Designing a minibinder against a Chitinophagaceae beta-lactamase

The binder covers a broad surface on this beta-lactamase from Chitinophagaceae: an exposed beta strand, with a helix near the N terminus on one side and the C-terminal helix on the other. The 69-residue minibinder lays its third strand along the target's strand, joining it through backbone hydrogen bonds.

Target sequence: MEDDKAFEKGLNNTTTAYDLMLLFEKIAQGKAVNATASQAMIKILLDQHFNDVIPAHLPPDVKVAHKTGEISGVRHDAGIVFLPDGRKYVLVLLSKQLPDVKAGIQAMANVSALIYRHMQAK

Starting binder: MPDIILRARNAPPDPARGTYFLEVLLPGGAELAIAIKNFDLSAPNPFRREPSDDPDIEVYRLYDPADEQ

In silico complex, binder last:
């Protein structure tokens, strides 16, 4: 059953970003389907070609299992950042109506880098 | 690395779950949603709240911890 609220939610950054965070949380915890499936998803997500957002300004030894996307002018990167010491966190960056896509990608990459510095610092 | 100032409408953080969520307002009508799940519930909040003249907008500083004393 569909209604107008469900169609309108497709444009809401808040709802979509939160749902992506919950999905990647399940993957990170081994709870997406089961532990074996979640690990297989992580392997695929670690091998992405489009690394210009979450990973772009992180140290090269930091692994990021992530997926970029664009749907109806909404552009996102969502993923799991693995710290060298074994800790991890989920980050979702989702934007819409960017007047300058290149500048917006740079800004999101800088947000990711500062968040990483906090998570690393303890 | 330079601080980033975020002007946001947001849902409150859920510290019991280690979640942070901001809906950031950008120039030109653009928007950015930031969602974080930190599995280490003892980790500090990366967003420092600052004063705002607009009751509907919160202001946060995302700062470089290496530059702090």
């Amino acid at each position: 059953m569909e209604d107008d609220k469900a169609f309108e939610k497709g444009l809401n950054n808040t709802t979509t970003a939160y749902d992506l965070m919950l999905l990647f949380e399940k993957i990170a915890q081994g709870k997406a389907v089961n532990a074996t499936a979640s690990q297989a998803m992580i392997k695929i997500l670690l091998d992405q070609h489009f690394n210009d957002v979450i990973p772009a300004h992180l140290p090269p030894d930091v692994k990021v299992a992530h997926k970029t996307g664009e749907i109806s002018g909404v552009r996102h990167d969502a993923g799991i950042v693995f710290l060298p010491d074994g800790r991890k966190y989920v980050l979702v960056l989702l934007s819409k109506q960017l007047p300058d896509v290149k500048a917006g990608i740079q800004a999101m990459a800088n947000v990711s880098a500062l968040i990483y510095r906090h998570m690393q610092a303890k | 690395m330079p601080d980033i100032i975020l002007r946001a409408r947001n849902a409150p953080p859920d510290p019991a779950r280690g979640t942070y969520f901001l809906e950031v307002l950008l120039p030109g009508g653009a928007e950015l949603a930031i969602a974080i799940k930190n599995f280490d519930l003892s980790a500090p909040n990366p967003f420092r709240r600052e004063p705002s003249d607009d009751p509907d907008i919160e202001v946060y500083r995302l700062y470089d911890p290496a530059d702090e004393q």

All structures here are models, and every effect on binding is computed rather than measured. Each mutant is compared with the parent sequence, the best design up to that point, and substitutions always refer to the binder.

1. What do I4S in the first strand and I36K in the third do? The mutant is predicted to bind much worse. I4 rests against N110, V111 and L114 on the target's C-terminal helix, and serine loses all three. K36 still reaches target I115 and adds Y89, but brings a charge into largely nonpolar surroundings. Either substitution could be costly.

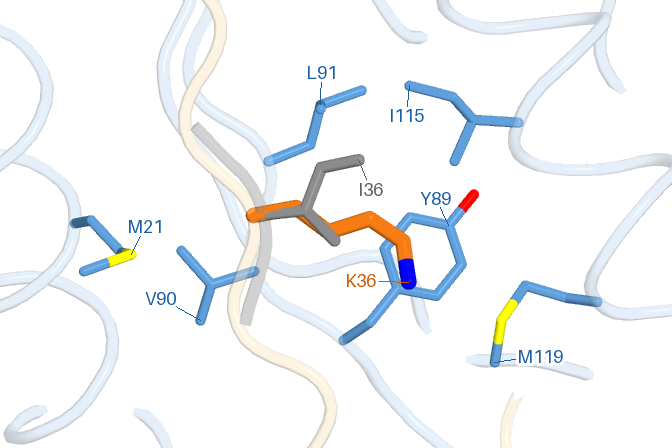
I36K near target Y89, L91 and I115, with the old side chain in gray, the new one in orange and target residues in blue. In every panel, a dashed line is a polar contact in that particular model; some don't hold up in repeat predictions, and the text doesn't count them.

2. How does the binder take F21S in the second strand with K37I in the third? Predicted affinity falls sharply. The ring of F21 lies against target T14 and Y18, whereas serine only grazes T14. I37 keeps lysine's contacts with target M21, E25 and V90, but cannot form its salt bridge to E25. An aromatic contact and a charge pair disappear together, and both may matter.

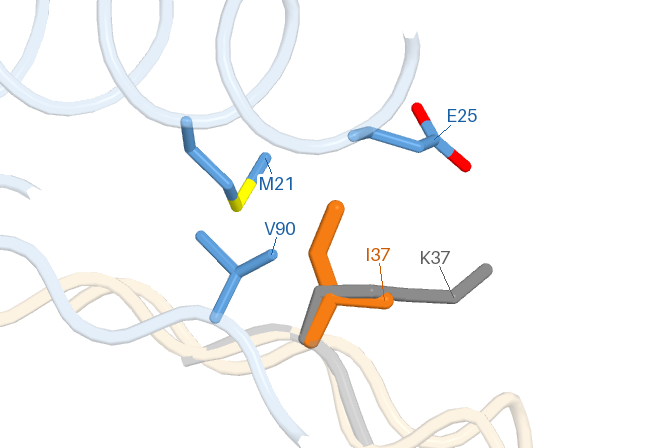
K37I beside target M21, E25 and V90.

3. What about T19I and F21Y, both in the second strand? This mutant is predicted to bind better and becomes the parent sequence. T19 touches target M21, and isoleucine reaches Y18 as well, while Y21 keeps the ring contacts with target T14 and Y18. Fuller nonpolar coverage of this helix is a plausible explanation, though the credit cannot be divided between the two.

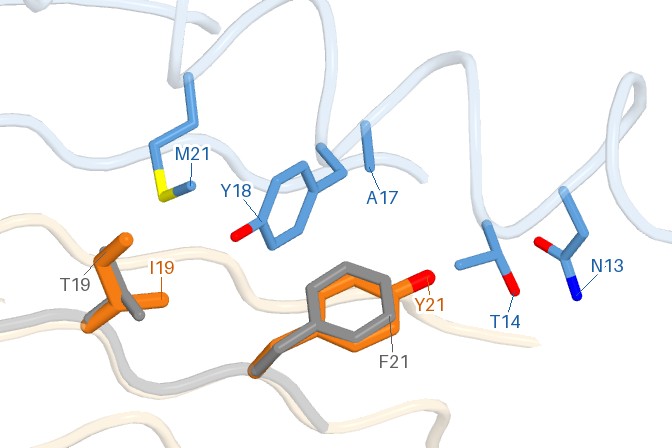
T19I and F21Y facing target T14, Y18 and M21.

4. How do A35T and K37H fare in the third strand? They bring a large predicted loss. T35 adds target A17 and Y18 to alanine's contact with M21, while binder Y21 loses Y18. H37 trades the salt bridge with target E25 for a hydrogen bond, and its side chain leaves V90. Histidine is shorter than lysine and mostly neutral, so it is probably a poorer partner for glutamate.

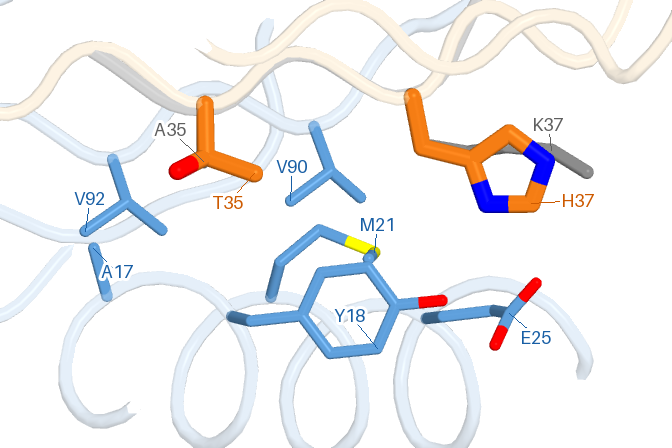
A35T and K37H with target A17, Y18, M21, E25 and V90.

5. What happens with E23Q and E31Y, on neighboring strands? Predicted binding is about the same, and the parent sequence stays. Q23 retains glutamate's hydrogen bond to target T14. Y31 replaces a hydrogen bond to target N13 with packing against N13 and K96, keeping the backbone bond to K96. These look like even exchanges.

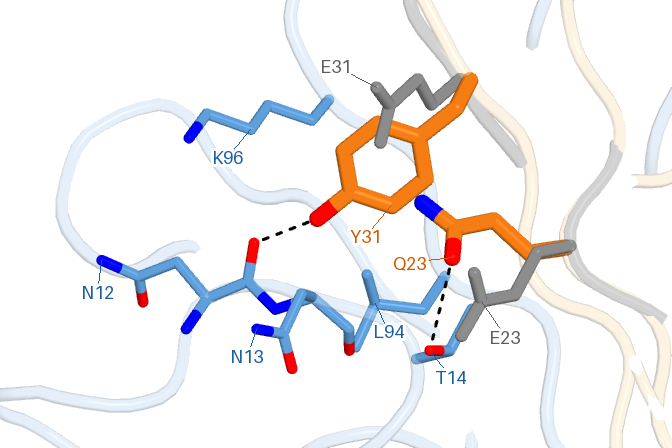
E23Q and E31Y near target N13, T14 and K96.

6. Where does R9M in the first strand, paired with P46F in a loop, lead? Predicted affinity drops steeply. Neither residue at position 9 has a lasting contact with the target. P46 sits against target H118, and phenylalanine spreads onto I115 and M119 too. The added contacts do not explain the loss, but proline restricts the backbone, and the loop may depend on that.

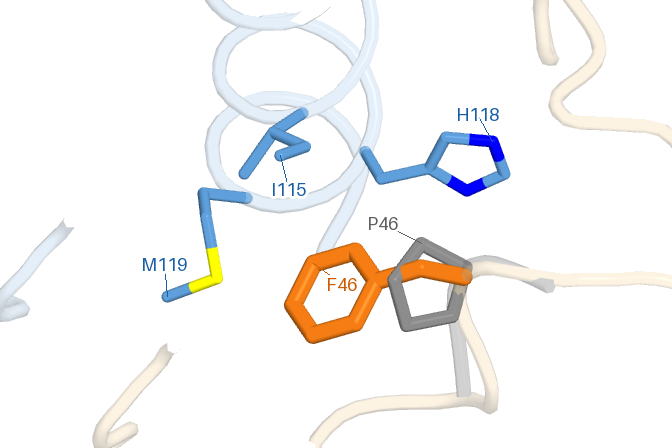
P46F against target I115, H118 and M119.

7. What comes of P46L together with L62M in the fifth strand? The mutant is predicted to bind far worse. L46 touches target M119 as well as H118, but again removes the proline. L62 spans target V111, L114 and I115, of which methionine keeps only I115, and binder I4 loses target N110 and V111. Branched leucine seems to fit this helix better than a flexible, unbranched chain.

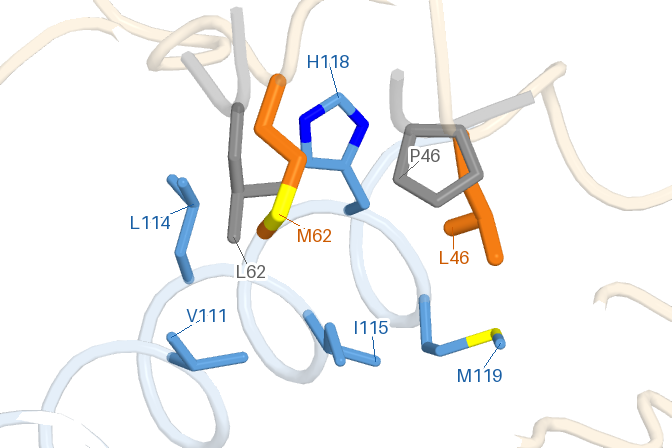
P46L and L62M along target V111, L114, I115, H118 and M119.

8. What is the effect of Y21V with A35G? The result is a large predicted loss. Y21 covers target T14 and Y18, while valine only brushes T14, A17 and M21. G35 keeps its backbone hydrogen bond to target V92 but has no side chain to meet M21. Both substitutions take bulk away from the same target helix, and this pair alone cannot say which matters more.

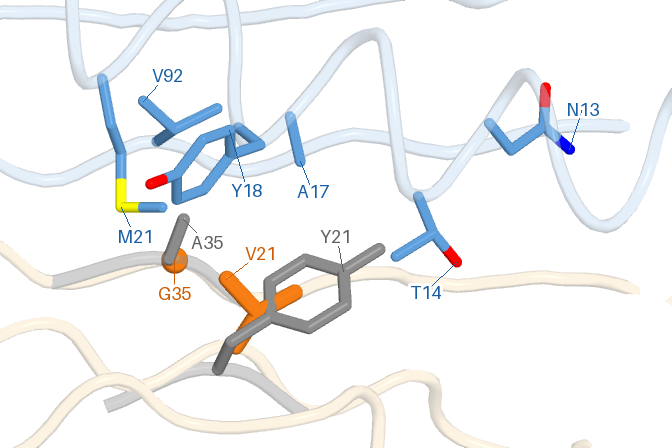
Y21V and A35G opposite target T14, Y18, M21 and V92.

9. How about E23S in the second strand and A30N in the third? Predicted affinity falls. Serine gives up the hydrogen bond from position 23 to target T14. A30 lies against target L98, whereas asparagine makes only glancing contact with D100, A103 and G104. A small nonpolar side chain may suit that leucine better, although E23S could share the blame.

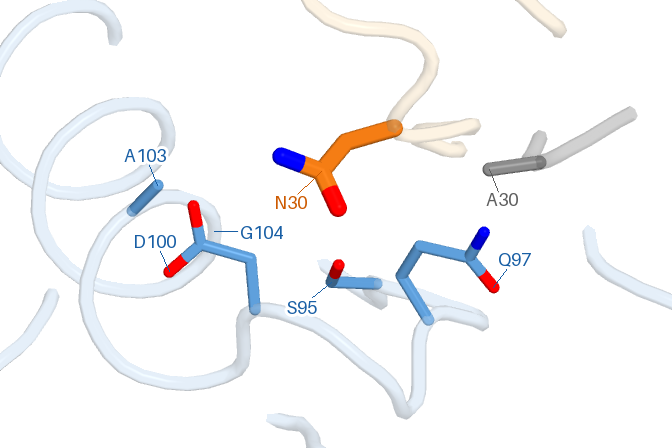
A30N near target D100, A103 and G104, with the old binder laid onto the new pose.

10. What do I4E and L62V do? They are predicted to weaken binding greatly. E4 loses isoleucine's hold on target N110, V111 and L114. The shorter V62 keeps target L114 but loses V111 and I115. Both parent residues cover the same hydrophobic face, so a charge at one position and less reach at the other probably leave it poorly filled.

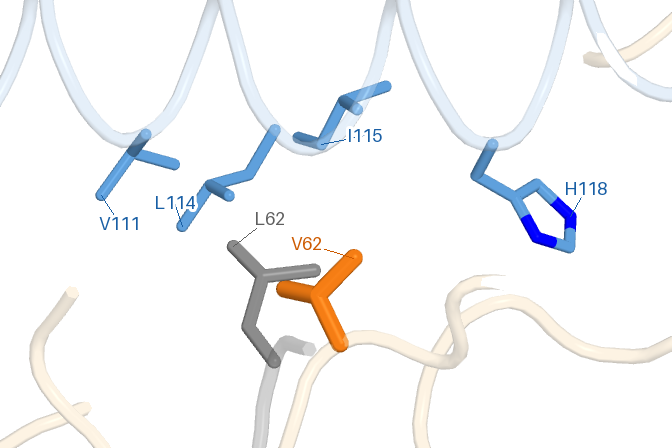
L62V beside target V111, L114 and I115.

11. What follows from P12D and P13I in the first strand? There is a predicted gain, and this mutant becomes the parent sequence. Neither position holds a contact with the target before or after. Elsewhere, binder I36 gains target L91, N38 gains Y89, and D40 gains R87. Prolines fit poorly in strands, so replacing them may let the binder's sheet settle differently, but that is an inference.

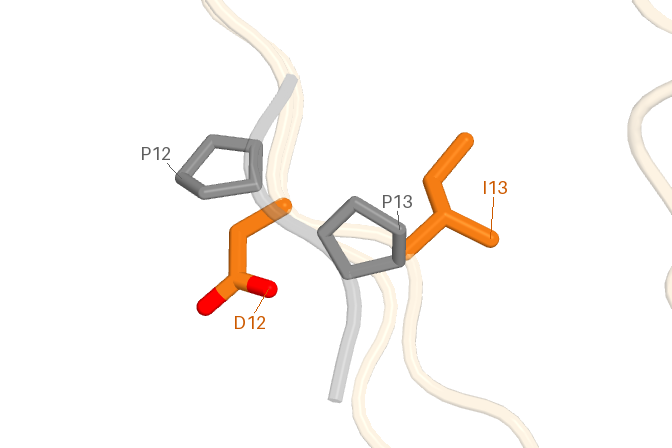
P12D and P13I, with no target residue close enough to be drawn.

12. How does the new parent sequence respond to R9Q and L26N? Predicted affinity is essentially unchanged, so neither is kept. Position 9 stays clear of the target, and L26, in the second strand, gives up only a faint touch on target L98. Tolerance of glutamine at 9 suggests that P46F was the larger problem in mutant 6.

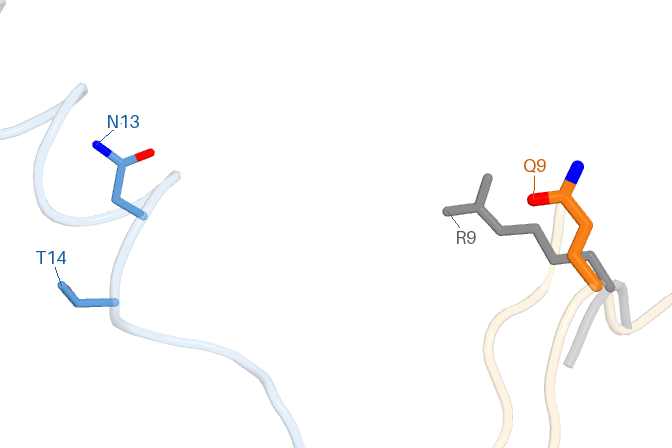
R9Q, with target N13 and T14.

13. What about two loop substitutions, G28L and P46N? The mutant is predicted to bind worse. L28 finds target P99, where glycine has no contact. N46 hydrogen-bonds to target H118 but loses the contact P46 now has with I115, and neighboring binder F47 loses I115 too. This again points to proline shaping the loop, though losing a flexible glycine may also cost something.

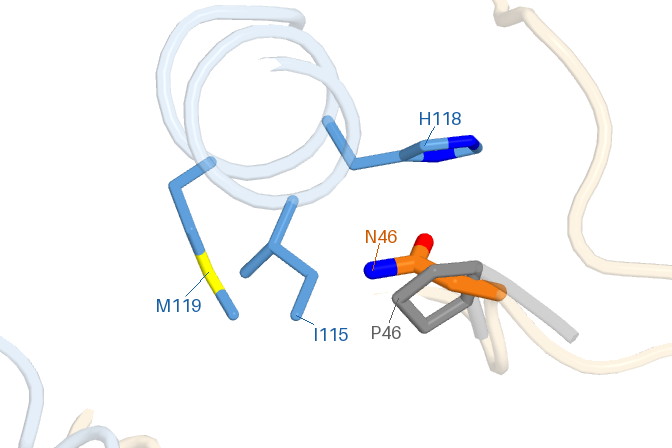
P46N next to target I115, H118 and M119.

14. What happens when E23Q is paired with I36V? Predicted binding holds level, and the parent sequence stands. Position 23 now has no persistent target contact with either side chain. I36 fits against target L91 and I115, which valine touches only lightly, while binder I34 picks up target V111. A slightly smaller hydrophobic residue appears acceptable here.

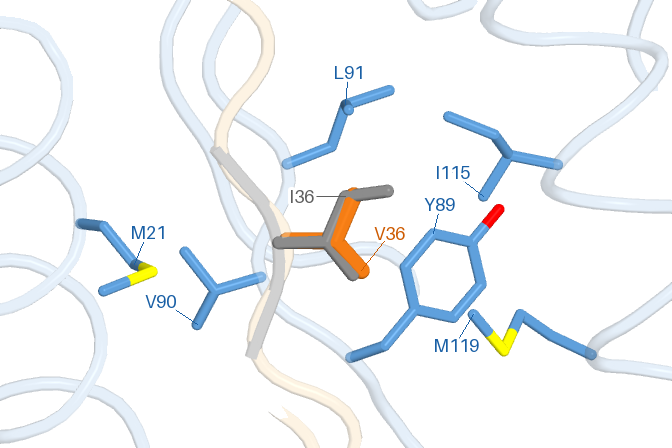
I36V among target Y89, L91, I115 and M119.

15. How do A35D and the loop substitution D40V fare? There is no clear predicted change, and neither is carried forward. D35 loses target A17 but keeps M21 and the backbone bond to V92. V40 gives up aspartate's salt bridge with target R87. New contacts, such as binder Y20 with target M119, may compensate, but that salt bridge looks dispensable.

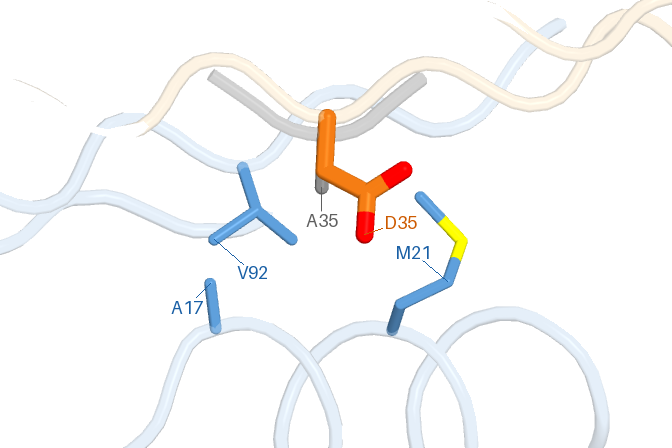
A35D facing target A17, M21 and V92.

16. What is the effect of E31L with Q69E at the binder's C terminus? The mutant is predicted to bind about as well as the parent sequence, which stays. L31 adds a contact with target T14 and keeps the backbone bond to K96, while position 69 remains off the interface. As with tyrosine earlier, the backbone at 31 seems to matter more than the side chain.

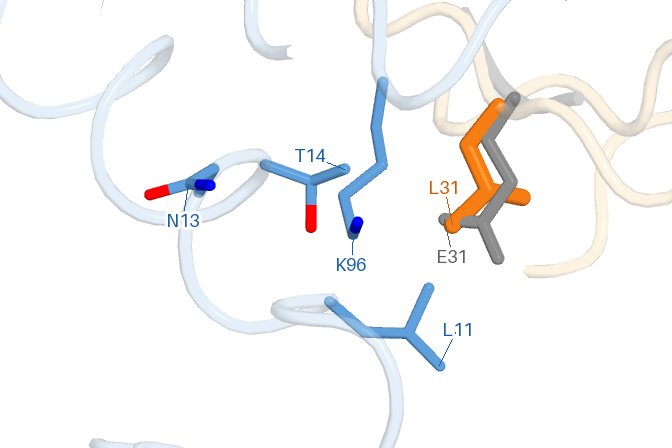
E31L near target T14 and K96.

17. What does A35G do alongside the loop substitution A66E? Predicted affinity stays roughly where it is, so the parent sequence is retained. G35 loses target A17 and M21 but still bonds to V92. E66 forms a salt bridge with target R117, where alanine has no contact. The effects may cancel, but the tolerance of glycine suggests that Y21V drove the loss in mutant 8.

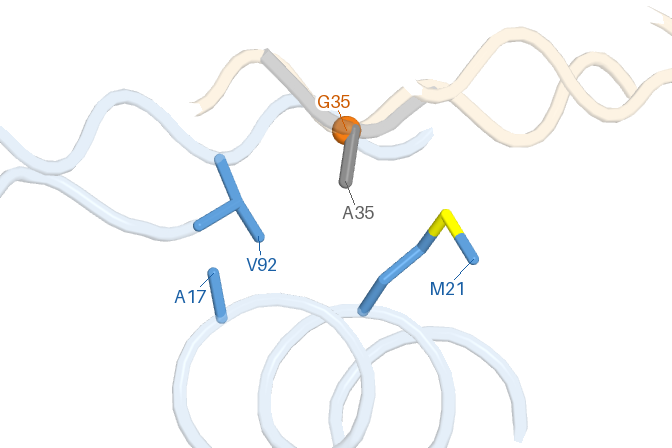
A35G opposite target A17, M21 and V92.

The best design overall is mutant 11, which carries P12D, P13I, T19I and F21Y. It is predicted to bind much better than the starting binder, and its modelled interface is confident.

Final binder: MPDIILRARNADIDPARGIYYLEVLLPGGAELAIAIKNFDLSAPNPFRREPSDDPDIEVYRLYDPADEQ

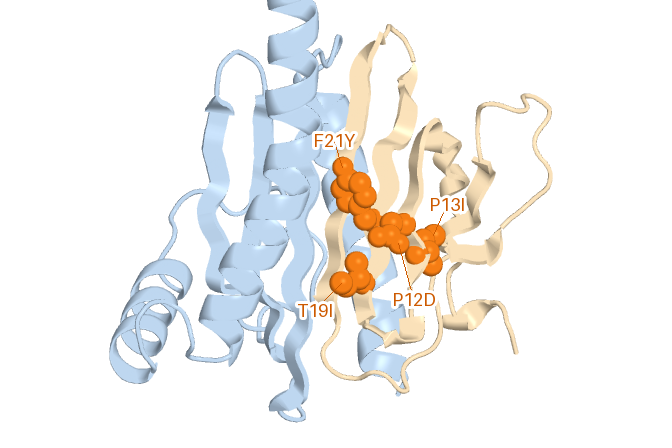
The whole final complex, with the target in pale blue, the binder in pale orange and the side chains that differ from the start as orange spheres.

So what does this target want? The predictions favor a paired strand flanked by well-fitted side chains. Binder positions 31, 33, 35 and 37 make backbone hydrogen bonds to target K96, L94, V92 and V90, and the side chains at 31 and 35 can vary. Against the target's C-terminal helix, the models favor branched hydrophobic residues: isoleucine at 4, leucine at 62, and isoleucine or valine at 36, with proline at 46 in the nearby loop. On the other side, they favor an aromatic ring at 21 against target Y18, isoleucine at 19 against target M21, and lysine at 37 to pair with target E25. Away from the interface, they prefer aspartate and isoleucine to the prolines at 12 and 13.

Because substitutions come in pairs, the cautions are inferences. Predicted losses accompany polar or charged residues at 4, lysine at 36, asparagine at 30, small residues at 21, and every tested replacement of K37, P46 or L62. Extra contacts alone are no assurance of a predicted gain.